# Building a minibinder around a phenylalanine on a DUF4402 protein

A phenylalanine sat in a loop at one side of the binding site, with two leucines and a lysine from the binder gathered around it. It belonged to the target, a DUF4402 domain-containing protein from Pseudoalteromonas, whose nearby strands made up most of the remaining site. The binder was a helical minibinder of 84 residues. All structures and outcomes here were computed predictions, and none came from an assay.

Target sequence: MKKMSLTALFISSLALSGQAIADDFMITKEKQPSRMLVLSSAGGLSTTEFSVLNIDLSDIPYGSKTGTITGVSYTSAGYADPSNETVELCFSRAYSTAPFKCIEINPNDSGNTATFNGEAFKAGISASIVHRVEATGNFHYAEPSRKESITFHYSTY

Starting binder: MRRSLDDLKFKLSPDVKKVIKEYAEMIHNKNTTREKVLKLIRKVRKKAKTTDNPDEKFIYRELAKQLLQLAFIASRDRRRRRRQ

Co-folded model of the target and the binder:
Amino acid sequence: MKKMSLTALFISSLALSGQAIADDFMITKEKQPSRMLVLSSAGGLSTTEFSVLNIDLSDIPYGSKTGTITGVSYTSAGYADPSNETVELCFSRAYSTAPFKCIEINPNDSGNTATFNGEAFKAGISASIVHRVEATGNFHYAEPSRKESITFHYSTY
Amino acid sequence: MRRSLDDLKFKLSPDVKKVIKEYAEMIHNKNTTREKVLKLIRKVRKKAKTTDNPDEKFIYRELAKQLLQLAFIASRDRRRRRRQ
Repeated sequence: MKKMSLTALFISSLALSGQAIADDFMITKEKQPSRMLVLSSAGGLSTTEFSVLNIDLSDIPYGSKTGTITGVSYTSAGYADPSNETVELCFSRAYSTAPFKCIEINPNDSGNTATFNGEAFKAGISASIVHRVEATGNFHYAEPSRKESITFHYSTY
Repeated sequence: MRRSLDDLKFKLSPDVKKVIKEYAEMIHNKNTTREKVLKLIRKVRKKAKTTDNPDEKFIYRELAKQLLQLAFIASRDRRRRRRQ
């Protein structure tokens, strides 16, 4: 039998095994927000931070743990009537202690934003959902309506 | 039994009410800086340590927790960055 048949099979196998697989990834973080202390003369604030940690990437192939943001999806809770509540989604670069940009979102909503597209994805980035409630009534704790979530969509390209 | 924050409100001293006003101005000021927030946190924590009133101590500790959340999202003071 001719040796050329074995060579053709090896070349074909190597070519297929060299292609990149699935260039798009996502990391979802879900958290129970803290209850909010609402002061009758000051209102209230609650912030939930969703950081990408090394453990969050443990099931991602090593060469695919970094990339470029292609979208951020969110599910926000609510603490008060929407007319008395302002909510922001903020993004922080890795190793930064402050967000570089925030956008307004609705309470009790789910959505997607392209605002942070092009930013580096890697361990150490974060998103925050920031709730501010206007002063109403007496001092009380407001309970969040539900858990909150952030999904970082990224590409390894 | 201490069950309602309404009872605390009726007993608040002028000093506590002044701190709550500073807190209100801080959380609604989109131009606040991390340095201003941290300064207020230090003030509030000091007041929590020095008061003998347990209701005041509770309020100051709760305000400090809320202000710490704000500090994580506040921008840094430009004057401090220039000195670094």

At each step, a script made one or more substitutions in the baseline, the best binder up to that point.

## Polar contacts with the target's backbone

The first step put leucine in place of Arg34, a helix 3 residue that hydrogen-bonded to the backbone of target Thr97. With leucine there, predicted binding weakened, and the starting design remained the baseline. The variant had no reliable bound structure, but leucine's side chain cannot donate a hydrogen bond, so losing that link was a plausible cause.

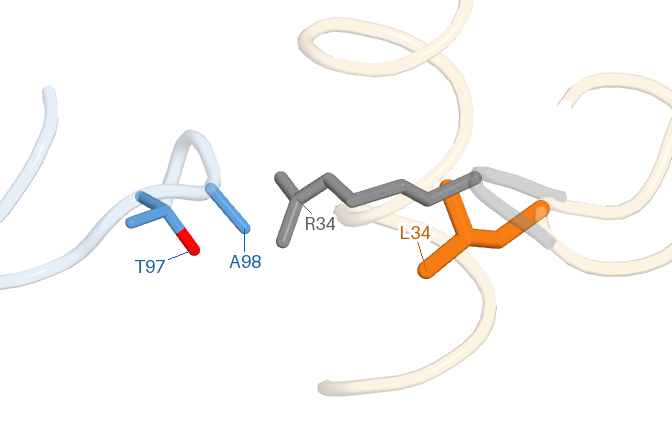
Leucine (orange) in place of binder Arg34 (gray), with target Thr97 and Ala98 in blue. These views use one predicted model apiece and draw its polar contacts as dashes; the discussion ignores those that don't recur across predictions.

Next came glutamate in place of both Asp6 and His28. On helix 1, Asp6 had touched and hydrogen-bonded to target Asn138, while on helix 2, His28 had bonded to the backbone of target Ala42. Once both substitutions were made, the modelled interaction was severely undermined. No dependable pose emerged. Glutamate normally cannot donate to a backbone carbonyl, which may have mattered at position 28, but either substitution could have been responsible.

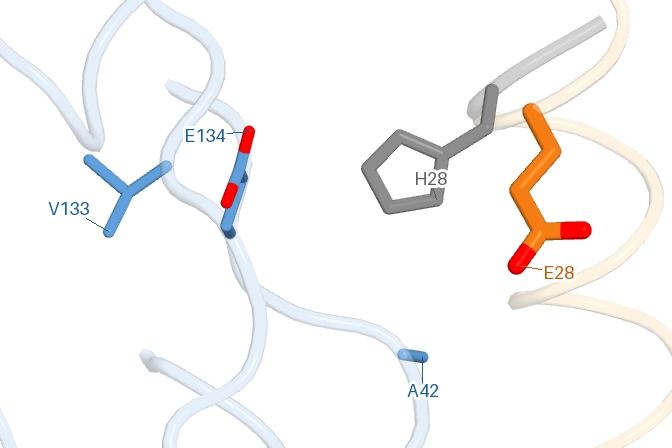
Glutamate in place of binder His28, near target Ala42, Val133 and Glu134.

The third step put glutamine in place of His28, that same partner of target Ala42. Incorporating it reduced predicted affinity. Glutamine kept the backbone hydrogen bond, although binder Lys9 lost its packing against target Phe139. The bond alone was apparently not enough, and the shape of the histidine ring may have helped seat the binder.

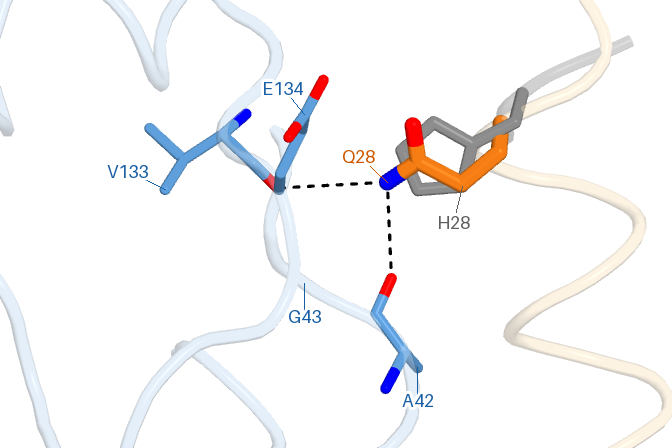
Glutamine in place of binder His28, near target Ala42, Gly43, Val133 and Glu134.

Helix 4 then received proline in place of Glu62 and arginine in place of Gln69. Glu62 had rested on target Leu37 and hydrogen-bonded to target Tyr141, and Gln69 had lain against target Thr47, bonding to its backbone. With this pair, computed binding weakened. The binder could not be placed with confidence. Proline may have distorted the helix, though its effect could not be separated from arginine's.

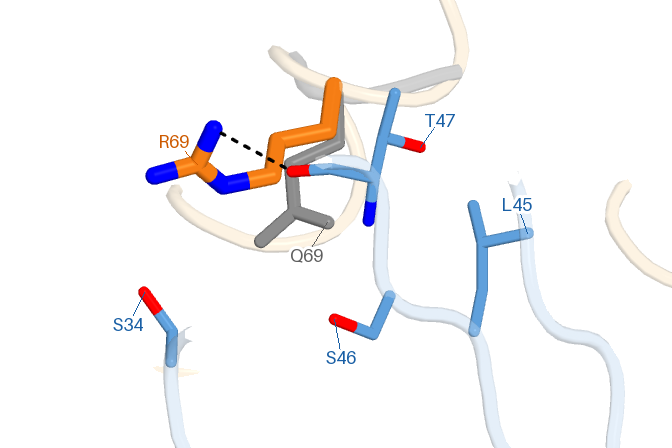
Arginine in place of binder Gln69, near target Ser34, Leu45, Ser46 and Thr47.

## Two hydrophobic patches

The fifth step combined tyrosine in place of Leu5 with phenylalanine in place of Arg34. Leu5 had nestled against target Phe139, His140 and Tyr141, while Arg34 supplied the bond to target Thr97. Once both rings were in, the predicted interaction was greatly weakened, with no trustworthy pose to inspect. Arginine's bond was again impossible, and tyrosine may also have crowded the aromatic patch.

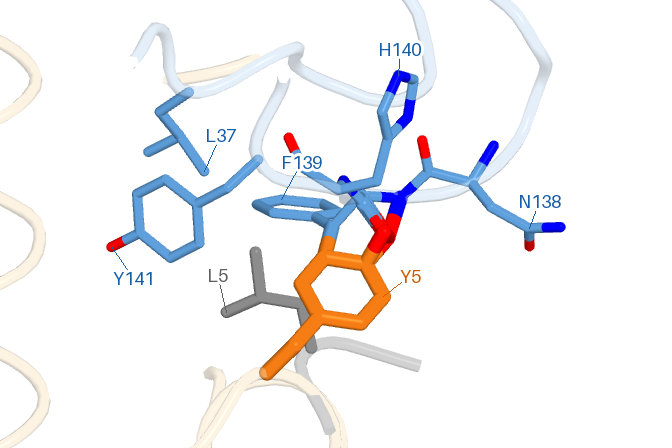
Tyrosine in place of binder Leu5, near target Leu37, Phe139, His140 and Tyr141.

Phenylalanine in place of Ile73 altered a helix 4 residue that leaned on target Pro99 and Val130. Incorporating the ring lowered expected affinity, so the starting design was still the baseline. The new contacts were uncertain, but this patch may have suited a compact, branched side chain better than a broad, flat one.

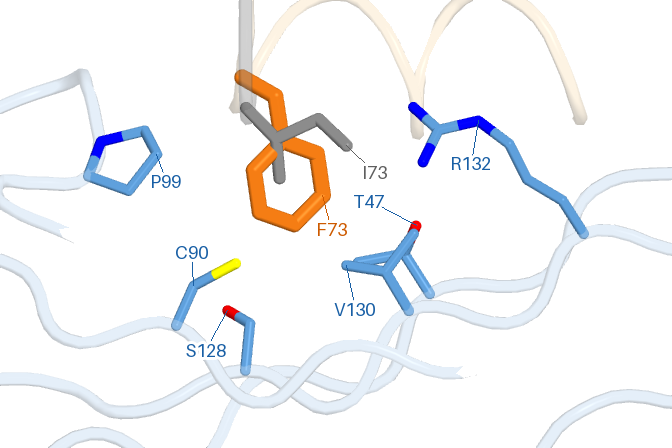
Phenylalanine in place of binder Ile73, near target Thr47, Pro99, Ser128 and Val130.

## The Phe139 loop and neighboring strands

The seventh step put glutamine in place of Lys9, which had lain against target Phe139. With glutamine, predicted binding improved, and this variant became the baseline. Gln9 packed against target Asn138 and Phe139 and hydrogen-bonded to the target's Ser40, Asn138 and Phe139 backbone. An amide can both donate and accept hydrogen bonds, which probably matched these polar loops better than lysine's donor-only tip.

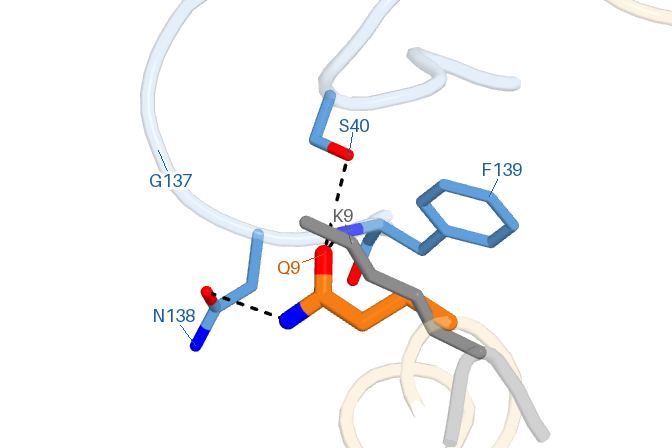
Glutamine in place of binder Lys9, near target Ser40, Asn138 and Phe139.

Aspartate in place of Glu62 then shortened the side chain that reached target Leu37 and Tyr141. Once this substitution was made, the computed interaction was badly undermined, and Glu62 stayed. No convincing pose was found. Because the charge was unchanged, reach was a likely explanation, along with aspartate's poorer fit in helices.

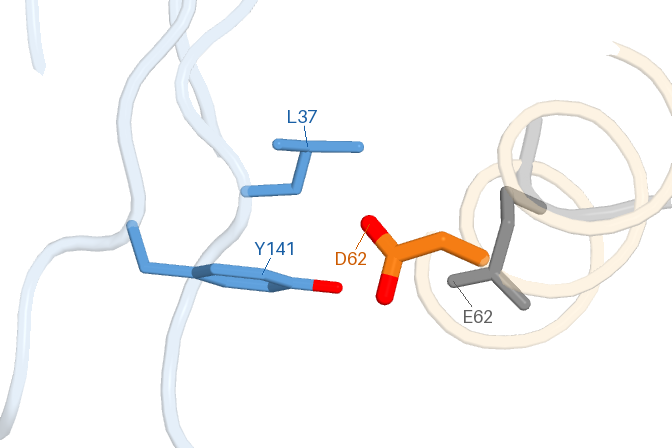
Aspartate in place of binder Glu62, near target Leu37 and Tyr141.

The ninth step put leucine in place of Ile59 and serine in place of Gln66, both on helix 4. Ile59 had only grazed target Phe139, and Gln66 had brushed target Leu37, Leu45 and Ser46. Incorporating the pair boosted predicted affinity, and both were carried forward.

The new contacts were still faint, with Leu59 near target Leu39 and Phe139 and Ser66 near target Leu45. Elsewhere, binder His28 gained packing against target Glu134 and binder Gln69 gained a hydrogen bond to target Thr47, while binder Glu62 lost its packing against target Leu37. The helices may have settled a little differently, but neither substitution could be credited alone.

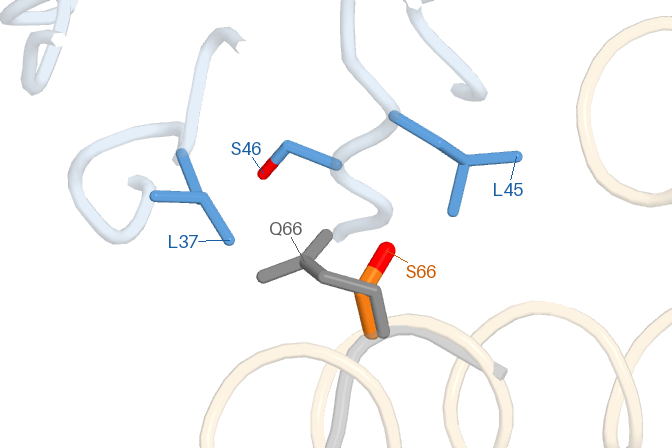
Serine in place of binder Gln66, near target Leu37, Leu45 and Ser46.

Then came phenylalanine in place of Asp6, which in this baseline only skimmed target Asn138 and Phe139. With phenylalanine, modelled binding improved, and the substitution joined the baseline. The ring packed against target Asn138, probably offering more useful surface than a charged group that was scarcely engaged.

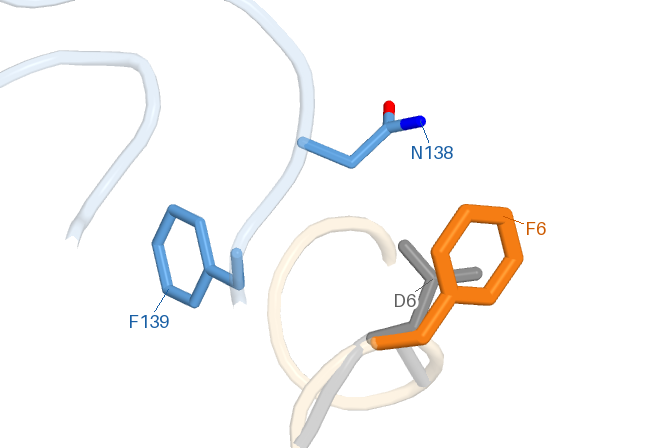
Phenylalanine in place of binder Asp6, near target Asn138 and Phe139.

## Around target Leu45 and Leu39

The eleventh step paired methionine in place of Ile27 with alanine in place of Leu70. From helix 2, Ile27 had covered target Gly44 and Leu45 and made a backbone hydrogen bond to target Arg132. Leu70 had met the same Leu45 from helix 4. Once these substitutions were made, the predicted interaction was sharply weakened, and neither was kept.

Met27 retained only the contact with target Leu45, which Ala70 hardly reached. Some packing appeared elsewhere, but binder Ile20 came off target Leu39, binder Lys30 came off target Glu88, and binder His28 lost its bond to target Ala42. Together, the substitutions probably loosened the hydrophobic middle of the interface.

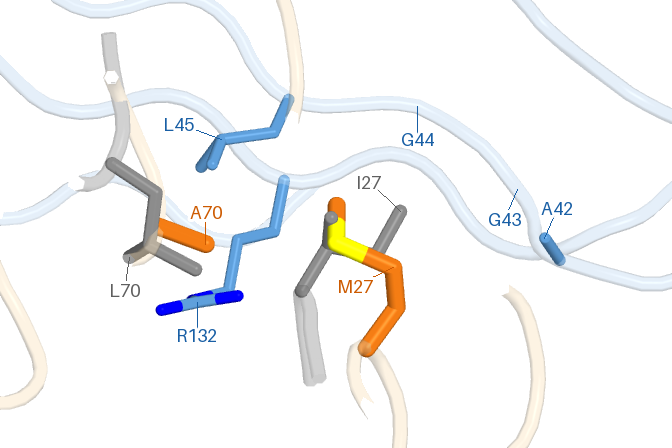
Methionine in place of binder Ile27 and alanine in place of binder Leu70, near target Gly44, Leu45 and Arg132.

Tryptophan in place of Leu59 followed, at a position that had only light contact with target Leu39. Incorporating it greatly reduced computed affinity, so Leu59 stayed. Trp59 packed against target Leu39 and Phe139, but binder Leu5 lost its contact with target Leu37. Those contacts did not explain so large a drop, though the bulky ring may have strained its surroundings.

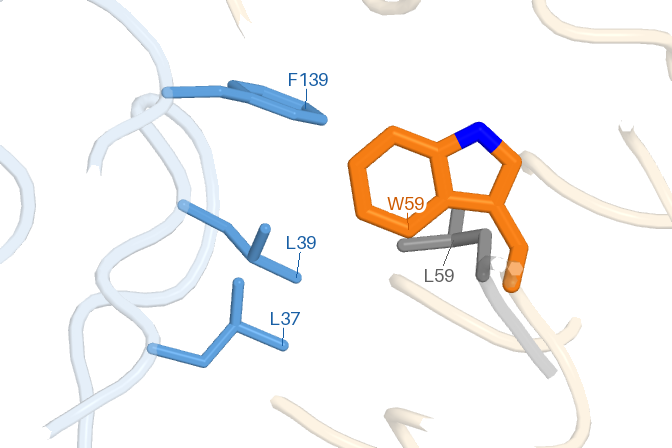
Tryptophan in place of binder Leu59, near target Leu37, Leu39 and Phe139.

## Beyond the interface's edge

The thirteenth step put tyrosine in place of Ala71 on helix 4 and phenylalanine in place of Arg82 on helix 5. Neither original residue had a lasting contact with the target. With both rings, predicted binding held about steady, and the baseline was retained. Neither ring engaged the target, and binder Ile73 lost its packing against target Pro99 at no clear cost.

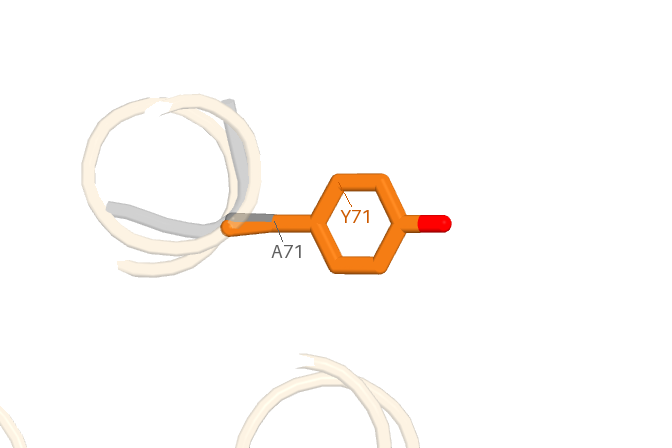
Tyrosine in place of binder Ala71, with no target residue close enough to show.

Serine in place of Met1 and arginine in place of Glu35 changed the binder's amino terminus and helix 3, also at positions without stable target contacts. Once they were made, the modelled interaction was roughly preserved, and they were not adopted. The new residues found no steady partners either, which probably explained why even a charge reversal mattered little.

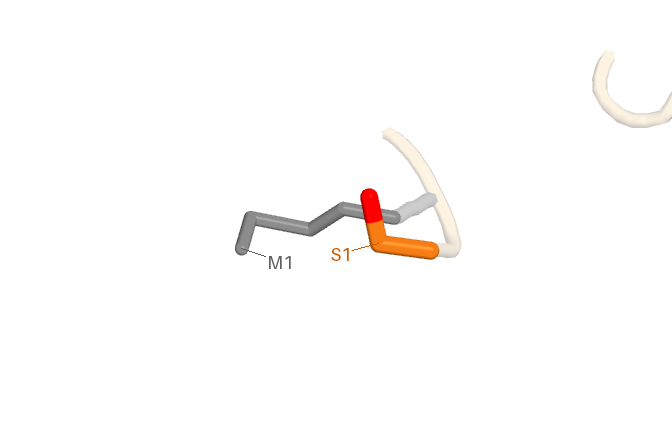
Serine in place of binder Met1, with no target residue close enough to show.

## The glycine pair and the aromatic patch

The next step put tryptophan in place of Ile27, the residue lying over target Gly44 and Leu45 with a backbone bond to target Arg132. Incorporating tryptophan reduced expected affinity, and Ile27 stayed.

Trp27 kept that bond, added one to the backbone of target Gly43, and packed against the target's Ala42, Gly43, Leu45 and Arg132. However, the binder shifted. Despite some fresh packing elsewhere, its His28, Lys30 and Arg34 lost their respective links to target Ala42, Glu88 and Thr97. Making room for the ring seemed to cost more than its contacts returned.

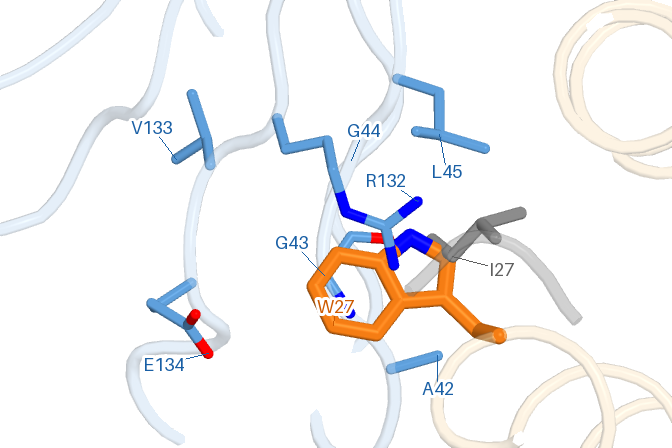
Tryptophan in place of binder Ile27, near target Ala42, Gly43, Gly44, Leu45 and Arg132.

Alanine in place of Leu8 on helix 1 came together with histidine in place of Phe58 on helix 4. Leu8 had grazed target Phe139, and Phe58 had grazed target Tyr141. With this pair, predicted binding weakened greatly. Ala8 had no steady target contact, while His58 still brushed target Tyr141. A few contacts formed elsewhere, but binder Gln9 lost its hold on target Asn138 and binder Leu5 came off target His140. One or both of the original hydrophobic residues may have braced the helices from within.

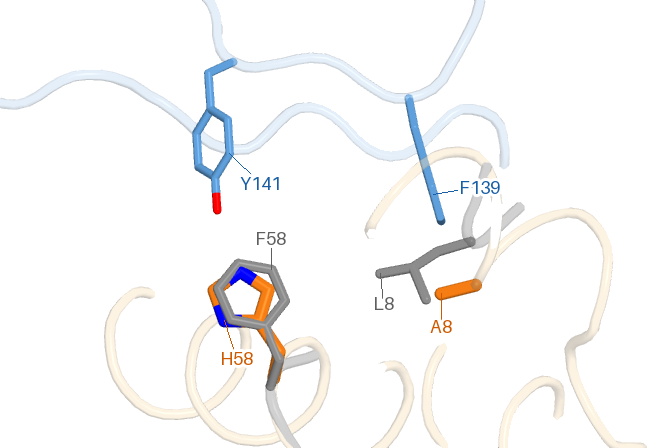
Histidine in place of binder Phe58 and alanine in place of binder Leu8, near target Phe139 and Tyr141.

## The whole interface

The best design carried phenylalanine in place of Asp6, glutamine in place of Lys9, leucine in place of Ile59 and serine in place of Gln66. It was predicted to bind far better than the start, with a confidently modelled interface.

Final binder: MRRSLFDLQFKLSPDVKKVIKEYAEMIHNKNTTREKVLKLIRKVRKKAKTTDNPDEKFLYRELAKSLLQLAFIASRDRRRRRRQ

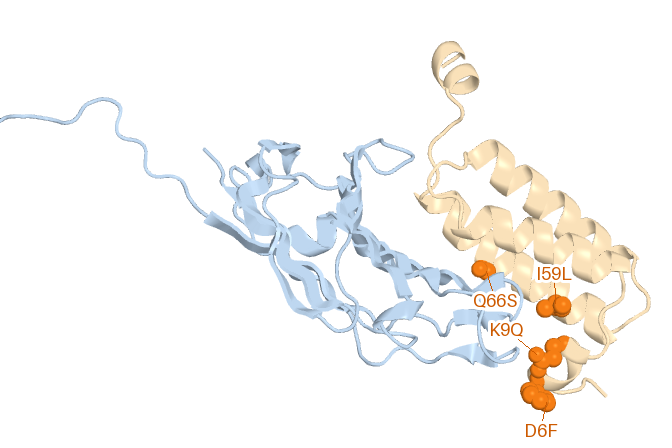
The final complex, with the target in pale blue, the binder in pale orange and the side chains that differ from the start as orange spheres.

Around the target's Phe139 loop, the predictions favored leucine at binder position 5, an aromatic ring at 6 and a hydrogen-bonding amide at 9. Across the strands, they favored mostly moderate-sized hydrophobic side chains: Ile27 and Leu70 over target Leu45, and Ile73 against target Pro99 and Val130. Binder Leu12, Ile20, Tyr23 and Ala24 added packing but were never varied.

The preferred polar anchors were His28 and Arg34 for the backbones of target Ala42 and Thr97, and a full-length glutamate at 62 for target Tyr141. Binder Gln69 held target Thr47, though it was never tested alone. Leu59 and Ser66 were favored as a pair, as was keeping Leu8 and Phe58.

The predictions argued against large rings at binder positions 27, 59 and 73, against shortening or removing the polar anchors, and against trimming hydrophobic residues just because they scarcely met the target. They favored new contacts that left the binder seated much as it was.